# Changing a minibinder against a YbgC/FadM family thioesterase

The target was a bacterial YbgC/FadM family acyl-CoA thioesterase.

Target sequence: MQIRVYYEDTDAGGVVYYANYLKYFERGRTEFFRERGLEVASYAAAGVLFVVAHAEIDYRLAARYNDLLDMETEVVDFSRASLTFSHVIRLHDTEKVAAEGWVRLVCVDERFKPIRLPEEIIKIVTKIC

Starting binder: GIETFRVPGFEVRVRFEVDPDSGLSLAAGRFRLSVRAPNPFPADSVLVEAADSALERADRLLARRRRQQ

Computed backbone of the complex, before any changes:
Amino acid sequence: MQIRVYYEDTDAGGVVYYANYLKYFERGRTEFFRERGLEVASYAAAGVLFVVAHAEIDYRLAARYNDLLDMETEVVDFSRASLTFSHVIRLHDTEKVAAEGWVRLVCVDERFKPIRLPEEIIKIVTKIC
Amino acid sequence: GIETFRVPGFEVRVRFEVDPDSGLSLAAGRFRLSVRAPNPFPADSVLVEAADSALERADRLLARRRRQQ
Repeated sequence: MQIRVYYEDTDAGGVVYYANYLKYFERGRTEFFRERGLEVASYAAAGVLFVVAHAEIDYRLAARYNDLLDMETEVVDFSRASLTFSHVIRLHDTEKVAAEGWVRLVCVDERFKPIRLPEEIIKIVTKIC
Repeated sequence: GIETFRVPGFEVRVRFEVDPDSGLSLAAGRFRLSVRAPNPFPADSVLVEAADSALERADRLLARRRRQQ
């Protein structure tokens, strides 16, 4: 997945806001599902929500306005009610890691109570893990 | 060092691996952000705001330390 850095992503000096990398990670997870025929909005409409329980990010190099970034997003673990995604963001031309981390999502109902992952997601992640 | 910041509904930790002699800012080195959500779990947008708040406070803390040294 490629990301172009725009001014909306950056501070006044043109450096990407550190918290903005969490938004990039979320885009990667959305595209991970879309590539596998899963629309995240359909789950939300059915009262099946995915919420972040834990996120960790290592920041290595600053990304700047107009940088082109390559992000890899993979599922690295799952449980009955959770998914853990890894994310690696590289500067396109340099292969250098700008940021990397992981995000643990929990599947919940509209009352934010943990529920079992949808069966189609379990099938997908079982093949990967 | 590790600094823990209280943000309503979250526990945010910032661990920085900056050389004290080269600078005391998040931009001067590597650092790790860790954000944990309590029960019930908040939406992603609230997580981003909590992280941003904690990172701003971390930068202000480092800036105060530079003035004292």

All structures and binding effects below were computed, and none has been tested experimentally.

## L33→A

The first mutant shortened L33, in the binder's third strand. The starting design had no reliably modelled position on the target, so this leucine had no known contacts. The predicted consequence for complex formation was a loss. The mutant was just as poorly placed, leaving no contacts to explain the result. The start remained the running best.

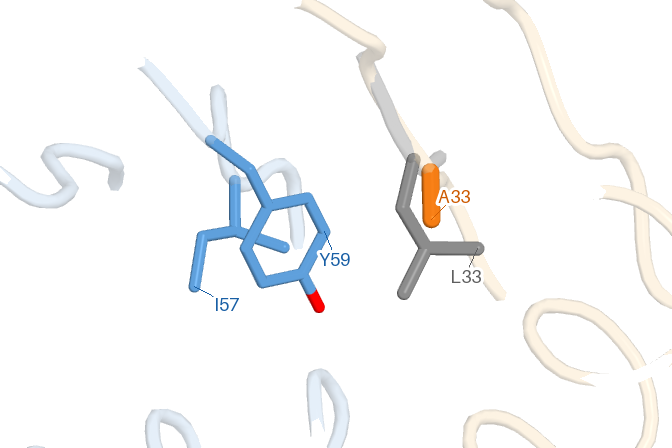
L33→A beside target I57 and Y59, with the old side chain gray, the new one orange and target residues blue. Throughout, dashed lines are the polar contacts of just the one model drawn; some don't hold up in repeat predictions, and the text doesn't count them.

## R32→P

Binder R32, in the same strand, also had no established partner. Predicted binding after R32→P was weaker, and the change was dropped. No dependable arrangement emerged. Proline lacks a backbone NH and suits strands poorly, which may have been the problem.

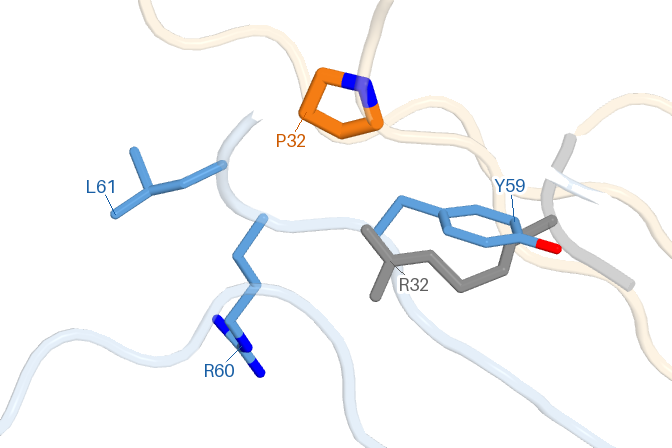
R32→P with target Y59, R60 and L61, the old binder overlaid on the new pose.

## F31→V

Binder F31 was another third-strand residue without defined contacts. With valine there, computed affinity showed no real departure from the running best, so phenylalanine stayed. V31 did lie against target Y18 and Y59 and made a backbone hydrogen bond with Y59, but a definable contact was evidently not enough to improve the design.

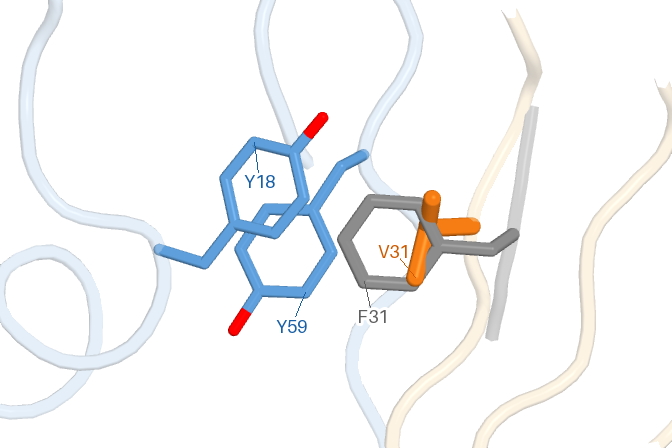
F31→V with target Y18 and Y59.

## L33→W

Binder L33, still without a known partner, was enlarged to tryptophan. When this went into the binder, predicted affinity fell. The placement stayed uncertain, so contacts offered no explanation. Leucine was kept, having fared better than both a smaller and a larger side chain.

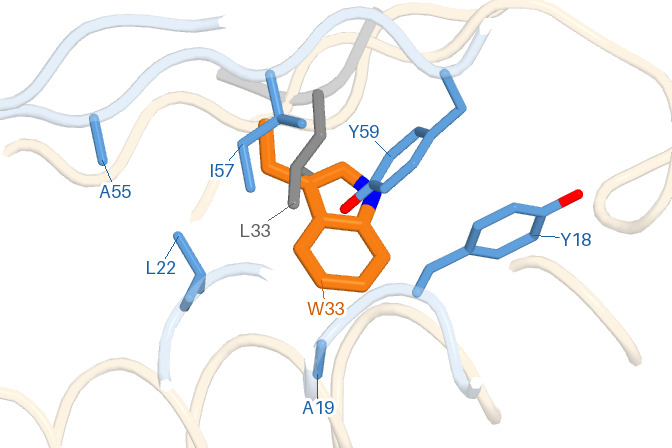
L33→W with target Y18, A19, L22, A55, I57 and Y59.

## R30→H and P42→A

Binder R30 and P42 sat in loops at opposite ends of the third strand, neither with established contacts. Predicted affinity for the double mutant was improved, and it became the running best.

H30 rested against target R60 and hydrogen-bonded to its backbone, while A42 formed a backbone hydrogen bond with target V52. Replacing proline frees an NH for such bonding, and replacing arginine may have eased repulsion from R60. The two effects could not be separated.

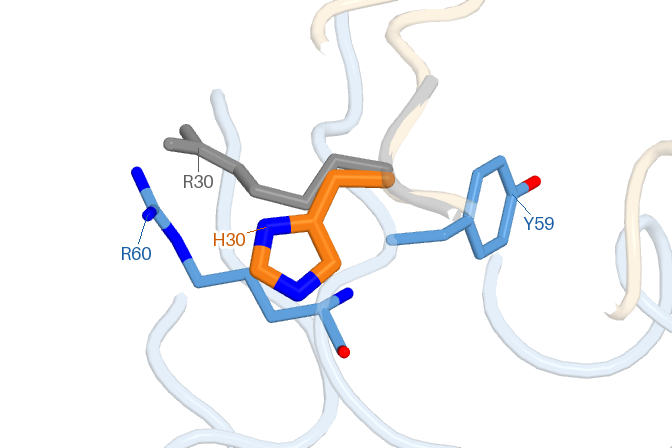
R30→H with target Y59 and R60.

## V35→L, R36→E and P40→R

In the binder's third strand, V35 shared a backbone hydrogen bond with target A55, and R36 lay against target H54. Binder P40, in the following loop, had no consistent contact. The prediction for the trio was a probable improvement, and all three were carried forward.

L35 kept the A55 bond and added one from its backbone to H54. E36 touched H54 and hydrogen-bonded to it, while R40 found no regular partner. Binder S34 lost its bond to H54, but binder A37 gained contact with target A53, and binder F41 with target V108 and P114. The strand and loop may have settled more closely, though no single change could take the credit.

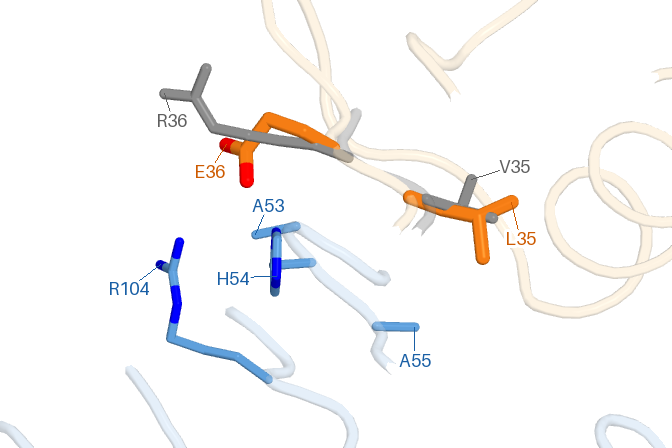
V35→L and R36→E with target A53, H54, A55 and R104.

## H30→E, F31→A and S34→R

Binder H30 touched target R60, and binder S34 touched target E56. Binder F31 lay against target Y18 and Y59, with a backbone hydrogen bond to Y59. The predicted consequence of changing all three was a large loss, and the mutant was discarded.

The binder could no longer be placed reliably, even though both new charges looked complementary to their former neighbours. Removing the F31 ring from the two tyrosines was one plausible cause, but it was not isolated.

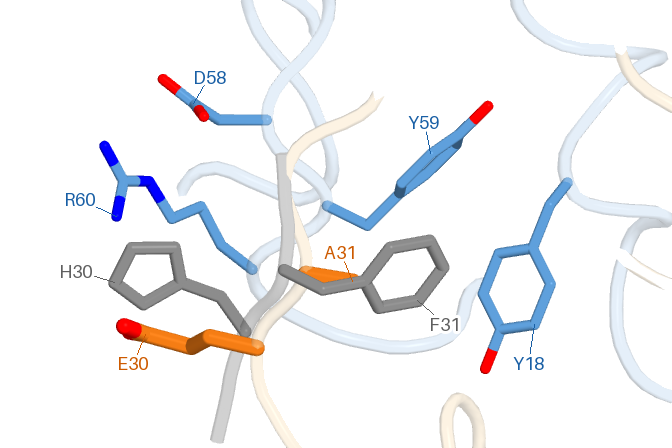
F31→A and H30→E with target Y18, D58, Y59 and R60.

## A43→P

Binder A43, in the loop just before the helix, made no lasting contact with the target. Modelled binding after A43→P was stronger, giving a new running best.

P43 only grazed target V51. Elsewhere, binder F10 and R40 reached target F112, and binder S34 regained its hydrogen bond to target H54, while binder L35 and E36 lost their H54 contacts. Proline probably helped indirectly, by stiffening the loop in a useful shape.

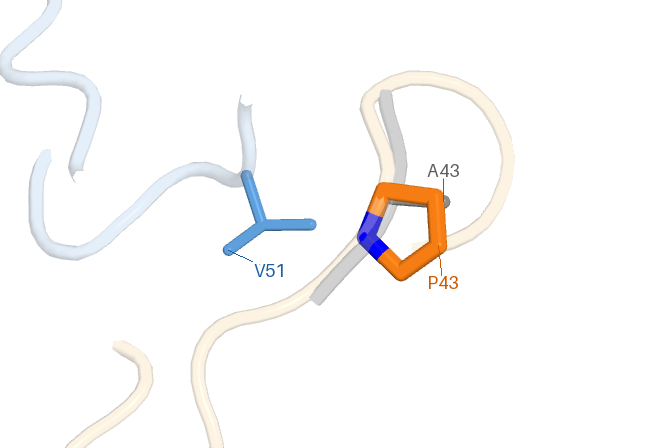
A43→P with target V51.

## L35→I

Binder L35 now touched target L22 as well as making its backbone bond with target A55. With isoleucine, computed affinity declined from the running best, and leucine stayed.

The backbone bond survived and binder P43 picked up target F112, but the L22 contact disappeared. Isoleucine branches closer to the backbone, so it may have lacked the right shape to reach across to the target's helix.

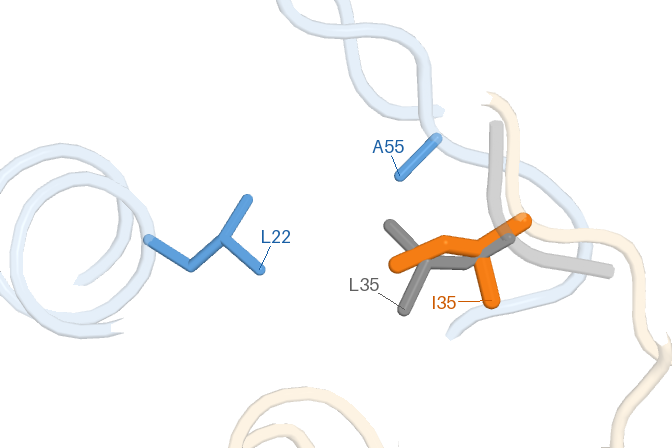
L35→I with target L22 and A55.

## F41→R and L55→Y

Binder F41 covered a hydrophobic patch formed by target V51, V52, A53 and V106. L55, in the binder's helix, touched target Y18. When both changes went in, predicted affinity fell sharply, and neither was kept.

R41 covered the same patch but brought its positive charge close to target R104. Y55 added contacts with target A19 and Y59, including a hydrogen bond to Y59, while binder S34 lost its bond to target H54. A charge on a greasy surface beside another arginine was a likely liability, although the tyrosine could also have contributed.

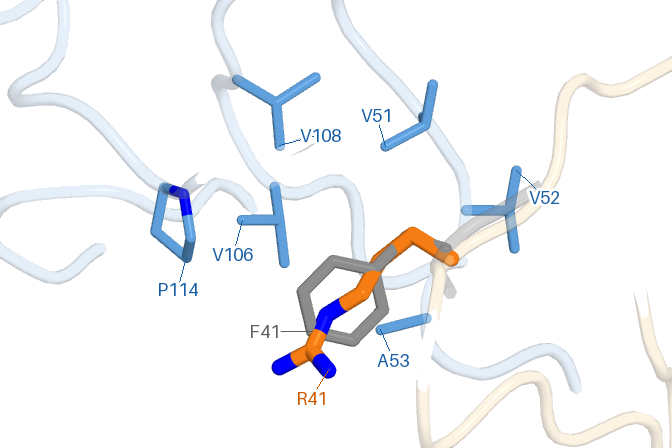
F41→R with target V51, V52, A53, V106, V108 and P114.

## V48→T

V48, in the binder's helix, rested on target L22 and K23. Predicted affinity with threonine was severely compromised, so valine was retained.

T48 touched target A19 and K23 and no longer touched L22. Threonine is almost valine's shape, with a hydroxyl replacing a methyl. The likely cost was putting that polar group between two helices without a hydrogen-bond partner on the target.

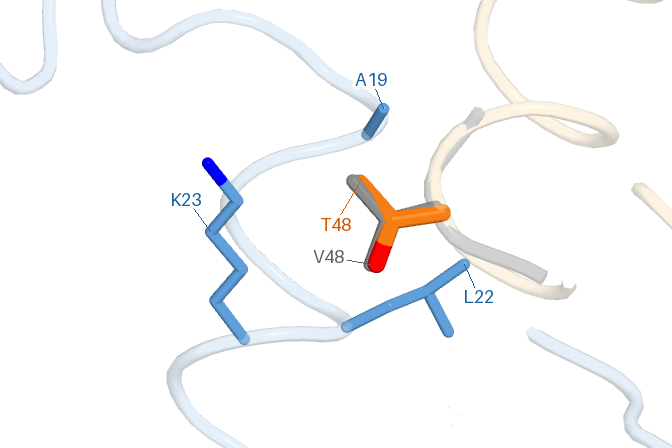
V48→T with target A19, L22 and K23.

## G29→A

Binder G29, in the loop before the third strand, only brushed target R60. The models made G29→A a probable impairment, and the running best was unchanged.

A29 formed a backbone hydrogen bond with target I57, the usual partner of a residue further along the binder, which suggested a shifted pose. Binder F10 lost target F112, and binder S34 lost its bond to target H54. The shift may have cost more than the new bond returned.

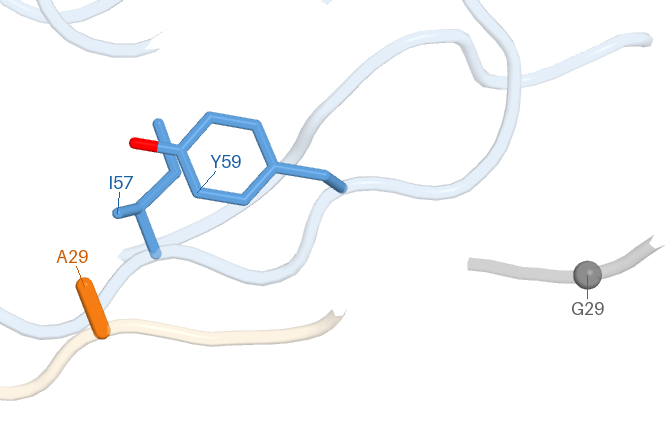
G29→A with target I57 and Y59, the old binder overlaid on the new pose.

## F41→Y and P43→L

Binder F41 sat on target V51, V52, A53 and V106, with binder P43 just reaching V51. The computed consequence of this pair for complex formation was a loss, and it was set aside.

Y41 extended to target V108 and P114 but left V52, and L43 still only grazed V51. Binder V48 gained target A19, while binder F10 and R40 both lost target F112. Those F112 contacts had arrived with P43, so losing the proline's stiffness was a reasonable, unproven explanation.

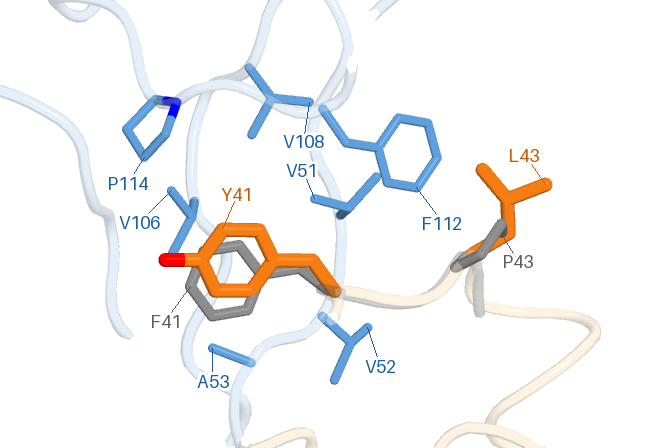
F41→Y and P43→L with target V51, V52, A53, V106, V108, F112 and P114.

## V48→R

Binder V48, lying against target L22 and K23, was next changed to arginine. Predicted binding was much weaker, and valine stayed.

R48 kept both neighbours but placed its charge near the positive K23. Binder L33 also lost its packing against target I57, while binder L35 gained packing against target A55. Repulsion probably mattered, and together with the threonine result this suggested that the position needed a nonpolar side chain.

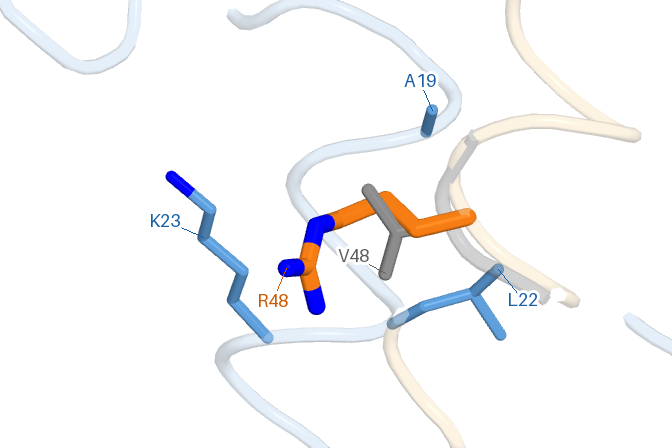
V48→R with target A19, L22 and K23.

## L26→Q and R32→E

Binder L26, in a loop, nestled against target Y18, Y59, R60 and L61. Binder R32 lay against target D58. Computed affinity declined steeply from the running best, and both changes were dropped.

Q26 had no persistent contact, and E32 put a negative charge beside D58. Binder F10 moved from target F112 to V52, binder R40 also left F112, and hydrogen bonding to target H54 passed from binder S34 to L35 and E36. Either the lost hydrophobic contact or the acid-acid repulsion could have driven the result.

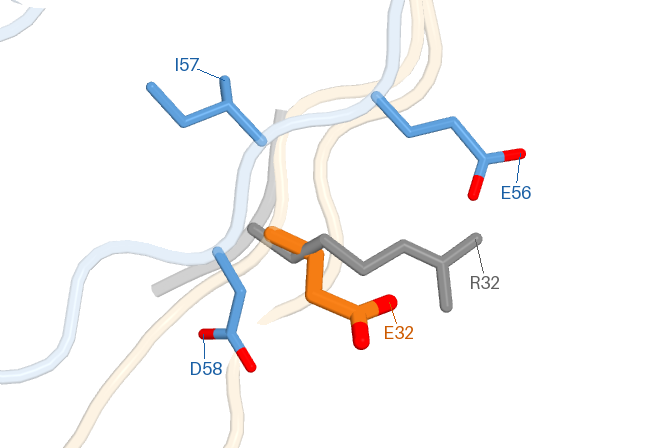
R32→E with target E56, I57 and D58.

## G29→A and F41→Y

Binder G29 lightly touched target R60, and binder F41 covered target V51, V52, A53 and V106. When these two changes went in together, predicted affinity rose, and the mutant became the running best.

Y41 kept the whole patch and added target V108 and P114, while A29 only skimmed target Y59 and R60. Binder L35 gained packing on target A55. Binder P43 replaced R40 against target F112, and binder S34 lost its bond to target H54. Since G29→A alone had fared worse, tyrosine made the difference when A29 was present, plausibly through its broader coverage. It was never tried alone.

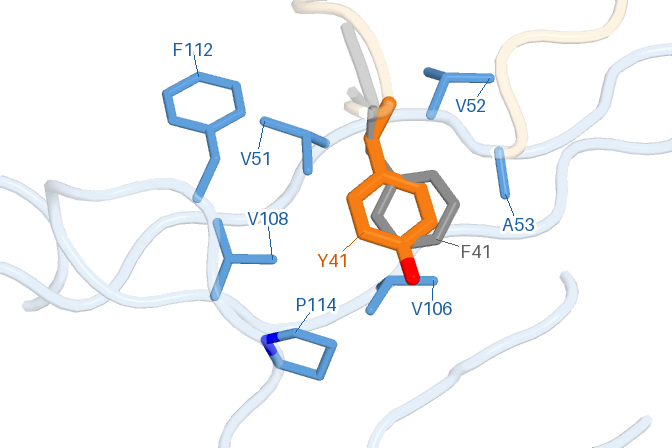
F41→Y with target V51, V52, A53, V106, V108, F112 and P114.

## L26→Y, A27→V and Y41→V

The backbones of binder L26 and A27 hydrogen-bonded to target Y18, which L26 also leaned on. Binder Y41 spanned target V51, V52, A53, V106, V108 and P114. Predicted affinity for the triple mutant was severely compromised, and it was not kept.

No trustworthy placement remained. Valine was probably too small for the patch under Y41, and the bulkier loop residues may have crowded Y18, but the blame could not be divided.

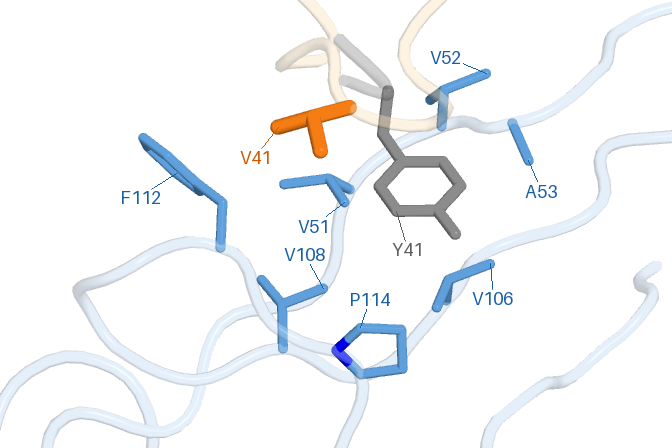
Y41→V with target V51, V52, A53, V106, V108, F112 and P114.

## The resulting design

The overall best was the G29→A and F41→Y mutant, which also carried R30→H, V35→L, R36→E, P40→R, P42→A and A43→P. It was predicted to bind far better than the start, with a confidently modelled interface.

Final binder: GIETFRVPGFEVRVRFEVDPDSGLSLAAAHFRLSLEAPNRYAPDSVLVEAADSALERADRLLARRRRQQ

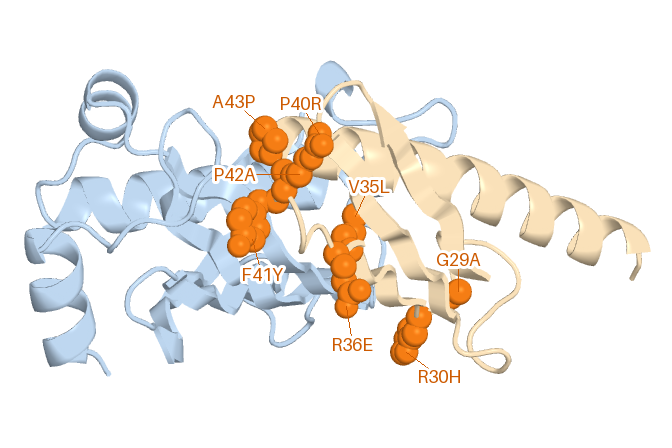
The final complex, with the target pale blue, the binder pale orange and the side chains that differed from the start as orange spheres.

## What this target wants from a binder

The predictions favored a strand running along the target's sheet edge. Binder F31, L33, L35 and A37 paired through their backbones with target Y59, I57, A55 and A53, and binder A42 bonded to target V52. Hydrophobic side chains suited the first three, with leucine preferred to isoleucine at 35. Binder R32 supplied a salt bridge to target D58.

In the binder's loops, the models favored an aromatic ring at 41 over the target patch around V51 and V106, a residue with a free NH at 42, and proline at 43. At the strand's other end, binder L26 and A27 held target Y18, and binder H30 met target R60.

On the binder's helix, they favored nonpolar L47, V48, A51 and L55 against the target face bearing Y18, A19, L22 and K23, with binder D44 forming a salt bridge to target R29.

The predictions disfavored a polar or charged residue at binder position 48, and designs that put like charges beside target K23, D58 or R104. Designs that removed the ring at binder position 31 or 41 along with other changes also fared much worse.